A binder at this site has to satisfy several kinds of chemistry at once: nonpolar side chains exposed on a sheet, charged residues right beside them, and a glycine-rich tail offering bare backbone. The target is a bacterial molybdopterin synthase sulfur carrier subunit, and the binder is a helical miniprotein of 93 residues. Every structure and binding effect here is a computer prediction, not a measurement.

Target: MTMIRVRLFAALRELAGASEVEAEGKSAGDVIDVLSSRYGERFTQIAAVGSVVVNGERASRSTPVAPGDEVALLPPVSGGSPMRNSRG

Starting design: NNLPMSTIRILKILEKMAKGEKLSKSEEKRINEIIEAEKYADELEALFILIIKKIKEGKIKLAIRYAKVLYELAKDKEDKEMAKELIKILEAQ

Each step mutates the running best, and all mutations are in the binder.

## Step 1: Y40S, R65K, V69K

Y40 only grazes the target's R13. On helix 4, R65 hydrogen-bonds to the backbone of target N55 and touches G56, while V69 rests against target R58. The variant ranks far worse than the start, with no reliable placement on the target. Lysine at 69 may be repelled by R58, though any of the three mutations could be responsible.

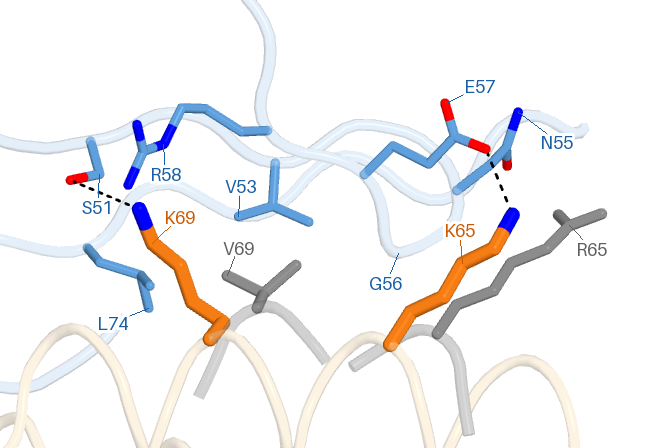
R65K and V69K near target N55, G56 and R58, with old side chains gray, new ones orange and target residues blue. These views use one predicted model apiece and draw its polar contacts as dashes; a bond that most other predictions lack is treated as absent in the text.

## Step 2: K54Y, Y66D

K54 forms a salt bridge with target E70, close to the like-charged R7. Y66 hydrogen-bonds to the same glutamate and covers target V53 and G56. This pair ranks worse, and its binding mode is uncertain. Removing both partners of E70 and putting a negative charge nearby is a plausible cause.

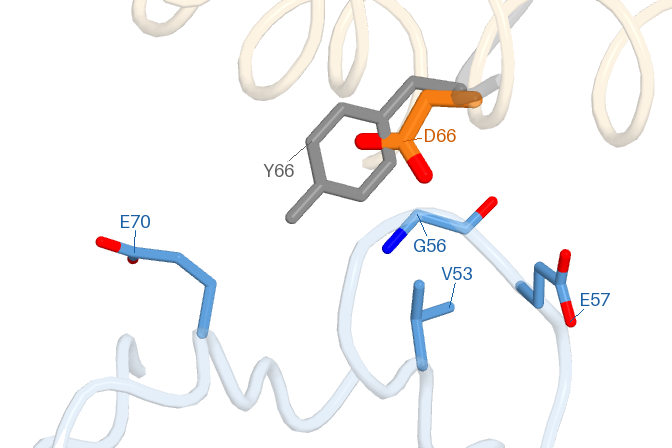
Y66D beside target V53, G56 and E70.

## Step 3: L50N, K53E

On helix 3, L50 leans against target R7, and K53 holds a positive charge near it. The result ranks far worse, with no dependable complex. Glutamate ought to suit an arginine neighbor, so suspicion falls on the loss of leucine's nonpolar surface, although the effects are not separated.

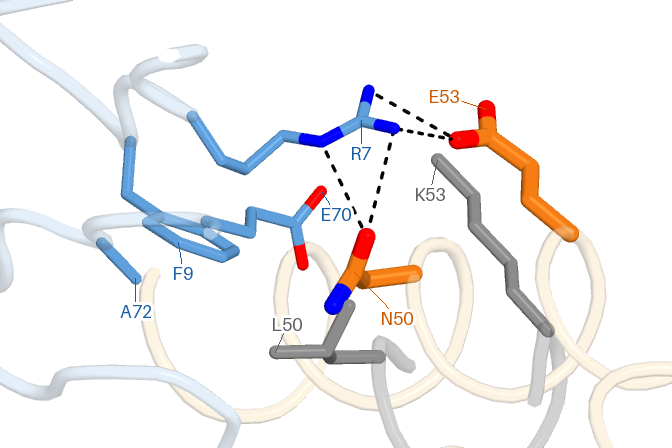
L50N and K53E with target R7, F9 and E70.

## Step 4: E38W, K54D

E38 hydrogen-bonds through its backbone to target R13, and K54 pairs with target E70. Mutated together, they rank far worse and leave the binder's position unresolved. Aspartate at 54 probably turns attraction into repulsion, and the bulky tryptophan may add its own cost.

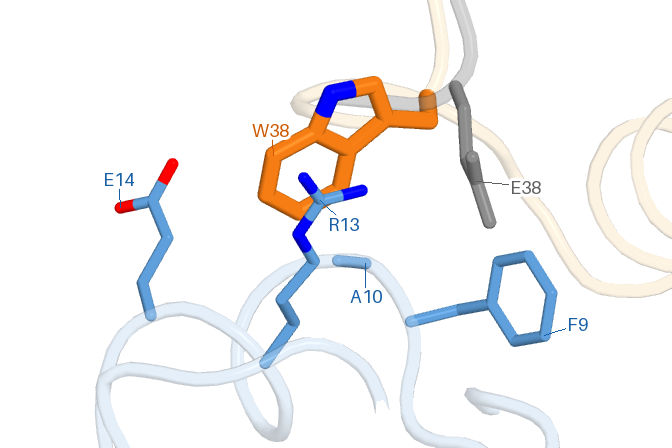
E38W near target F9, A10, R13 and E14.

## Step 5: D42N, R65H

Both original residues hydrogen-bond to target backbone: D42, in a loop, at S81, and R65 at N55. The design ranks far worse, and no trustworthy interface emerges. Histidine may be too short to stand in for arginine, but the charge lost at 42 could also matter.

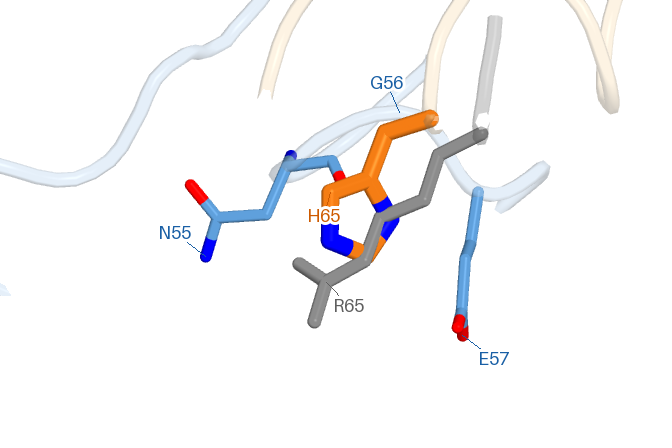
R65H beside target N55, G56 and E57.

## Step 6: D42S, K54P

These mutations replace the aspartate that reaches target S81 and the lysine that bridges to target E70. They rank worse, without a clear docking geometry. Proline cannot make the salt bridge and is likely to distort helix 3.

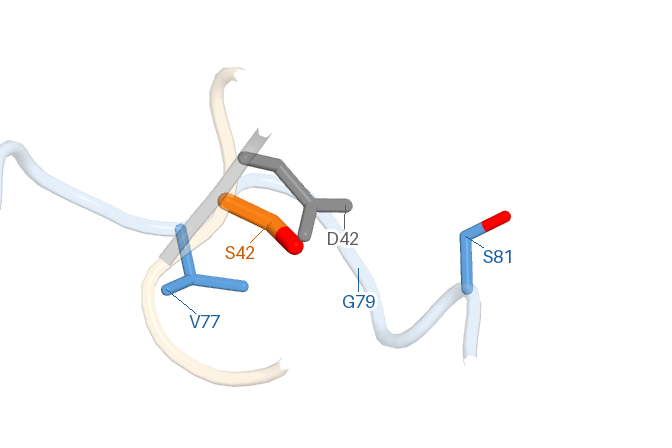
D42S near target V77, G79 and S81.

## Step 7: L50A, E78L

L50 touches target R7, whereas E78, on helix 5, has no consistent partner. The ranking is worse and the complex poorly defined. As with asparagine in step 3, position 50 may be missing its hydrophobic bulk, though again a second mutation clouds the comparison.

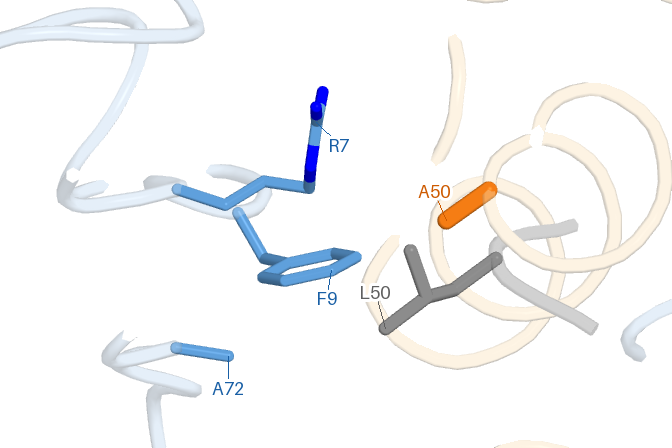
L50A with target R7, F9 and A72.

## Step 8: D42T, F48I, R65E

F48 lies against target M83, while D42 and R65 hold the target backbone at S81 and N55. This trio ranks worse and yields no contacts that can be trusted. Glutamate at 65 lacks arginine's hydrogen-bond donors and would sit near target E57, which could explain part of the drop.

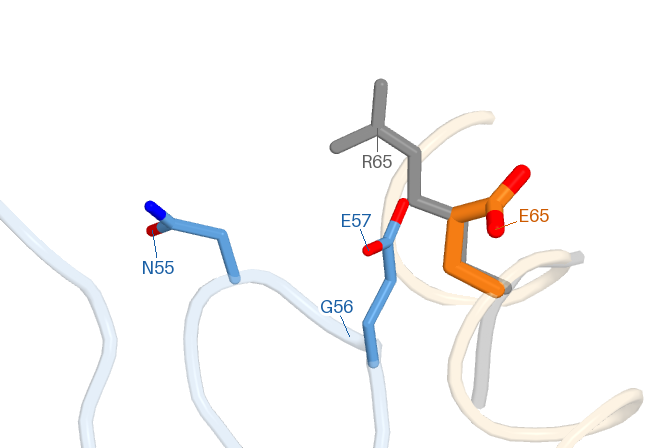
R65E beside target N55, G56 and E57.

## Step 9: Y66K, D79E

Y66 spans target V53, G56 and E70, and D79 meets P82 in the target's tail. The variant ranks far worse, its placement in doubt. Lysine could in principle pair with E70, so the missing aromatic ring may be the trouble, or else the longer acid at 79.

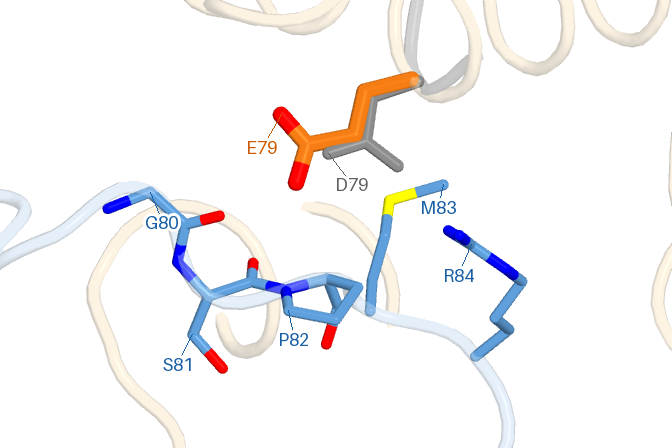
D79E near target S81, P82 and M83, with the variant laid onto the earlier design's pose.

## Step 10: K39E, Y66H

K39 uses its backbone to bond to target R13, and Y66 bonds to target E70 while covering V53 and G56. The pair ranks worse, with no settled arrangement, so the start remains the running best. Histidine keeps a ring but perhaps lacks tyrosine's reach; the share due to the charge reversal at 39 is unknown.

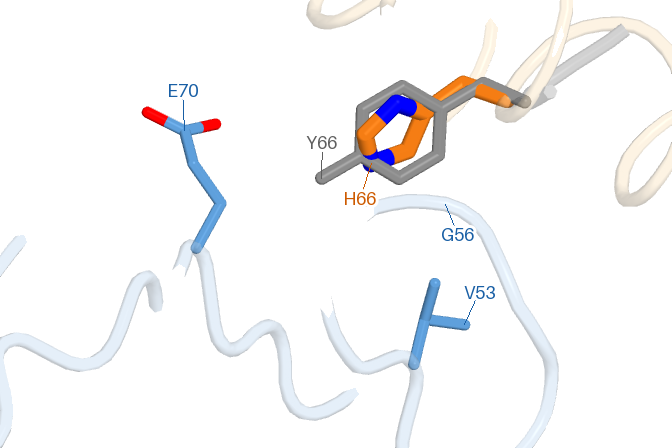
Y66H with target V53, G56 and E70.

## Step 11: L50F, D76H

L50 contacts target R7, and D76, in the loop after helix 4, makes no lasting contact. This design ranks far better and becomes the running best.

F50 lies against both R7 and F9 of the target, and H76 hydrogen-bonds to the backbone of target G79. Elsewhere, L47 gains target F9 and L74, I10 reaches target M83, and K53 no longer sits close to R7. A phenyl ring suits both arginine and aromatic neighbors, which may explain the gain, but the new hold on the tail could matter as much.

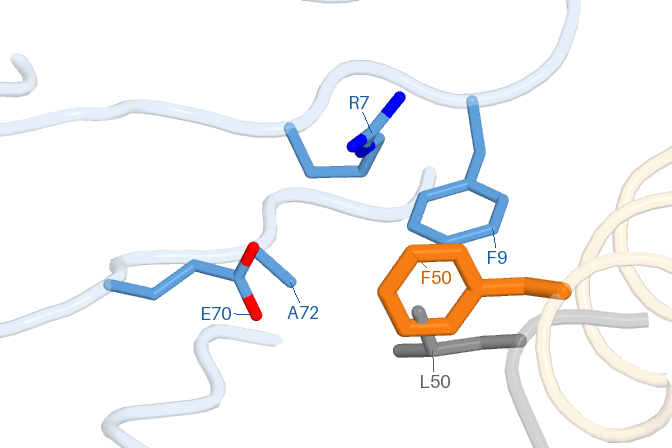
L50F among target R7, F9, E70 and A72.

## Step 12: F48L, R65E

In the new running best, F48 touches target P82 and M83, and R65 adds a salt bridge with target E57 to its earlier contacts. Mutating them ranks far worse, and the predicted complex becomes unreliable. Setting one acid against another is a likely cost, possibly compounded by the lost ring at 48.

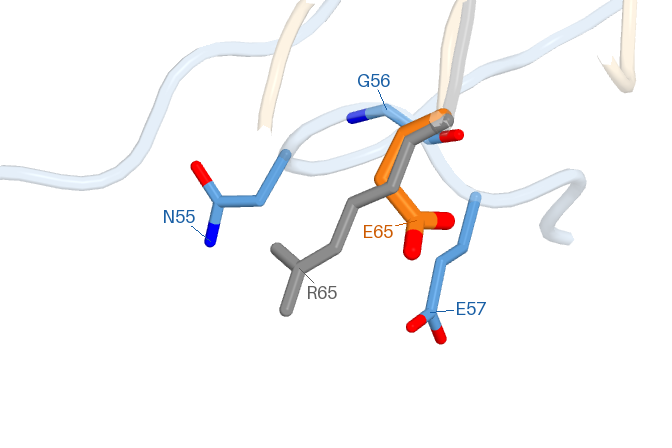
R65E near target N55, G56 and E57, with the variant superimposed on the earlier design's pose.

## Step 13: L47Y, E78D

L47 sits against target F9 and L74, while E78 just brushes target R87. The outcome is a far worse ranking. Y47 keeps the same partners, and D78 skims target P82. Contacts with target M83 shift from binder T7 and I10 to L44 and E45. None of this clearly explains the drop, though tyrosine's size and hydroxyl may fit poorly on a nonpolar patch.

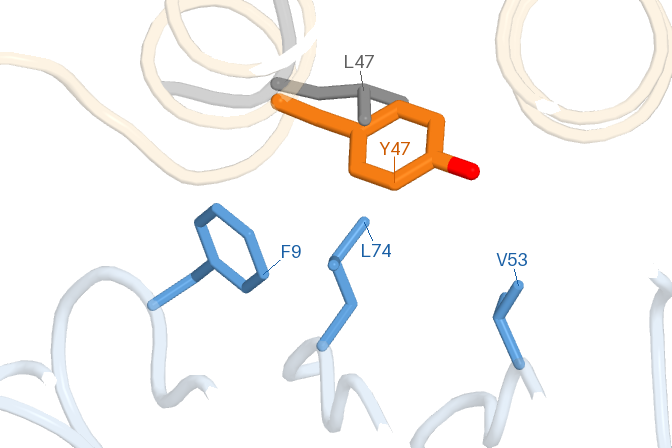
L47Y with target F9, V53 and L74.

## Step 14: L73G, M82S

L73 touches target V77, and the binder's M82 touches target P82 and M83. The variant ranks far worse and cannot be placed with confidence. Both mutations remove nonpolar surface that probably supports the tail, and glycine may also loosen helix 4.

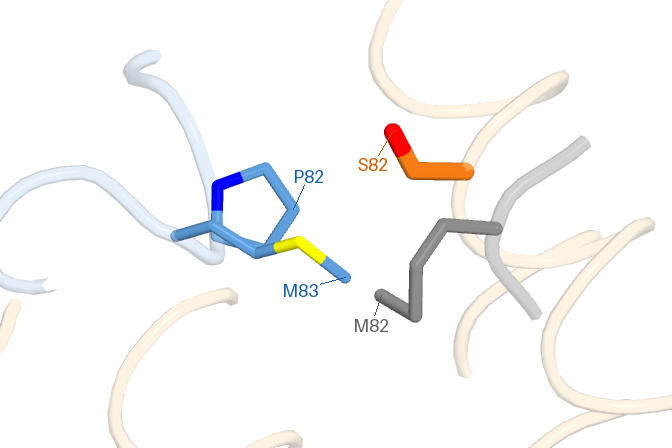
Binder M82S beside target P82 and M83.

## Step 15: D42E, E72S

D42 now makes only glancing contact with target A10, G80 and S81, while E72 forms a salt bridge with target R58. Together the mutations rank far worse, leaving no well-defined interface. Losing the bridge is the simplest explanation, although a longer side chain at 42 might crowd the tail.

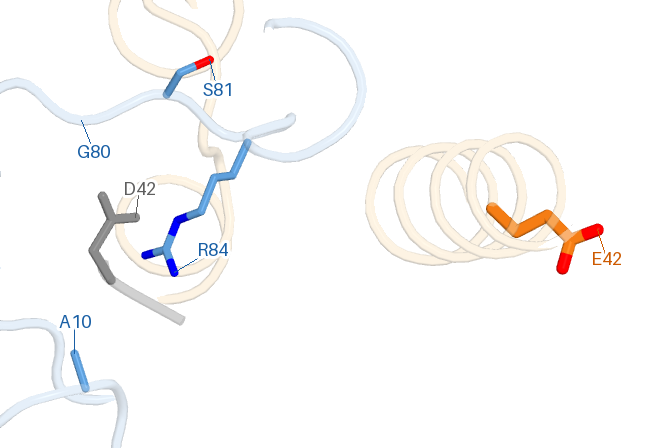
D42E near target A10, G80, S81 and R84, with the variant laid onto the earlier design's pose.

## Step 16: S6T, E45S

S6, on helix 1, touches target S86 and hydrogen-bonds to its backbone. E45 lies along target P82 and R84. This design ranks far worse, with an uncertain binding mode. Serine at 45 gives up length and a negative charge beside an arginine, a plausible cost that cannot be separated from S6T.

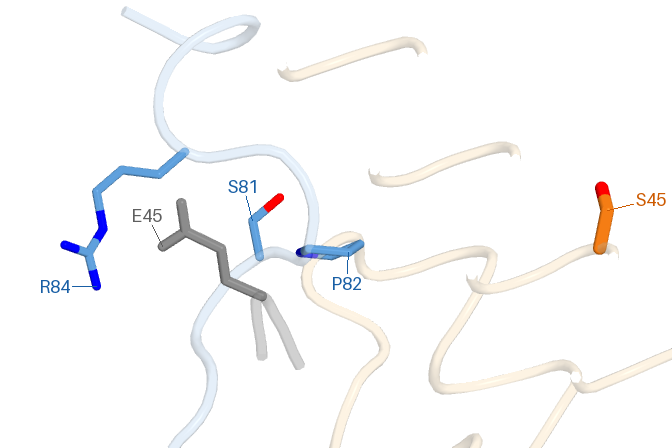
E45S near target S81, P82 and R84, with the variant superimposed on the earlier design's pose.

## Step 17: S6P, A46Q

S6 bonds to the backbone of target S86, and A46, on helix 3, touches target F9. The pair ranks better, and both mutations are carried forward.

Q46 keeps the F9 contact and adds a hydrogen bond to the backbone of target A10. P6 still touches S86 but loses the bond. E38 trades its backbone bond to target R13 for a salt bridge, and R30 and E43 reach the target backbone at R87 and S78, while T7 and I10 leave target M83. Glutamine's long, polar-tipped side chain may help, as may this wider rearrangement.

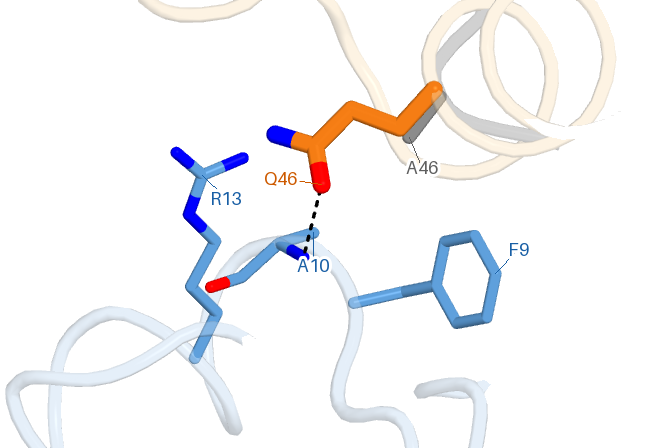
A46Q with target F9, A10 and R13.

## Step 18: A37E, K39P, E57K

In the running best, the binder's A37, K39 and E57 all lack a steady partner on the target. The triple mutant ranks better and takes over as the running best.

E37 forms a salt bridge with target R84, while E45 loses its own bridge to that residue. P39 and K57 make no regular contact. E38 gains a bridge to target R7, F50 reaches target E70, and T7 bonds to the backbone of target S86, though R30 loses its bond. Better charge pairing is a reasonable guess, but indirect effects of the other two mutations remain possible.

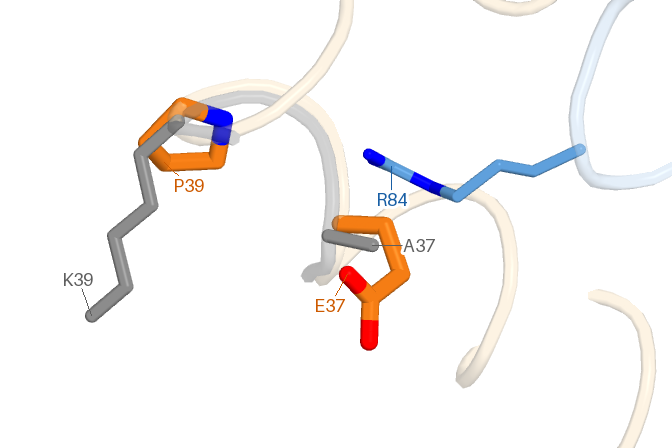
A37E and K39P with target R84.

## Step 19: F50L, L73F, H76D

F50 touches target R7, F9 and E70, L73 touches target V77, and H76 follows the tail from G79 to P82. The variant ranks about the same, so the running best stands.

L50 retains R7 and F9, D76 loses the tail, and F73 spreads across target S51, R58, L74 and V77. The larger ring may offset undoing step 11, or those earlier mutations may matter less in this background.

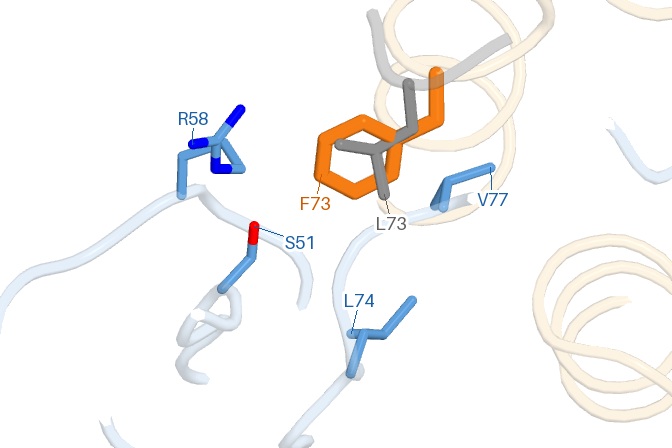
L73F among target S51, R58, L74 and V77.

## The overall best

The design from step 18 is the best overall. It carries S6P, A37E, K39P, A46Q, L50F, E57K and D76H, ranks far better than the start, and has a confidently predicted interface.

Final design: NNLPMPTIRILKILEKMAKGEKLSKSEEKRINEIIEEEPYADELEQLFIFIIKKIKKGKIKLAIRYAKVLYELAKHKEDKEMAKELIKILEAQ

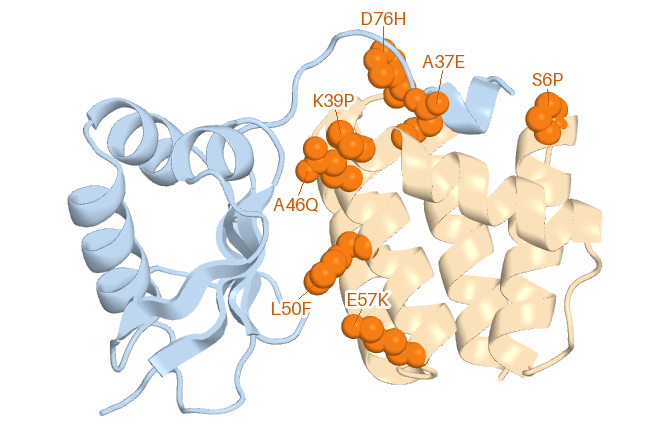
The whole final complex, with the target pale blue, the binder pale orange and side chains that differ from the start as orange spheres.

## What this target wants

Since every step changes several residues, preferences at single positions are inferences. The predictions favor a hydrophobic center on helices 3 and 4: leucine at 47 against target F9 and L74, phenylalanine or leucine at 50 against target R7 and F9, tyrosine at 66 over target V53 and bonded to E70, and a large nonpolar residue at 73 beside target V77.

Around that center, they favor complementary charges. Binder E37, E38 and E72 meet the target's arginines, while K54 and R65 meet target E70 and E57. Polar side chains that reach exposed backbone complete the interface, with Q46 at target A10 and T7, E43, E45, H76 and D79 along the tail.

Designs rank worse when they include a small or polar residue at 50, tyrosine at 47, an acid at 54 or 65, or any of the tested replacements for D42 or Y66. The predictions also argue against trimming E45, E72, L73 or M82 down to serine or glycine.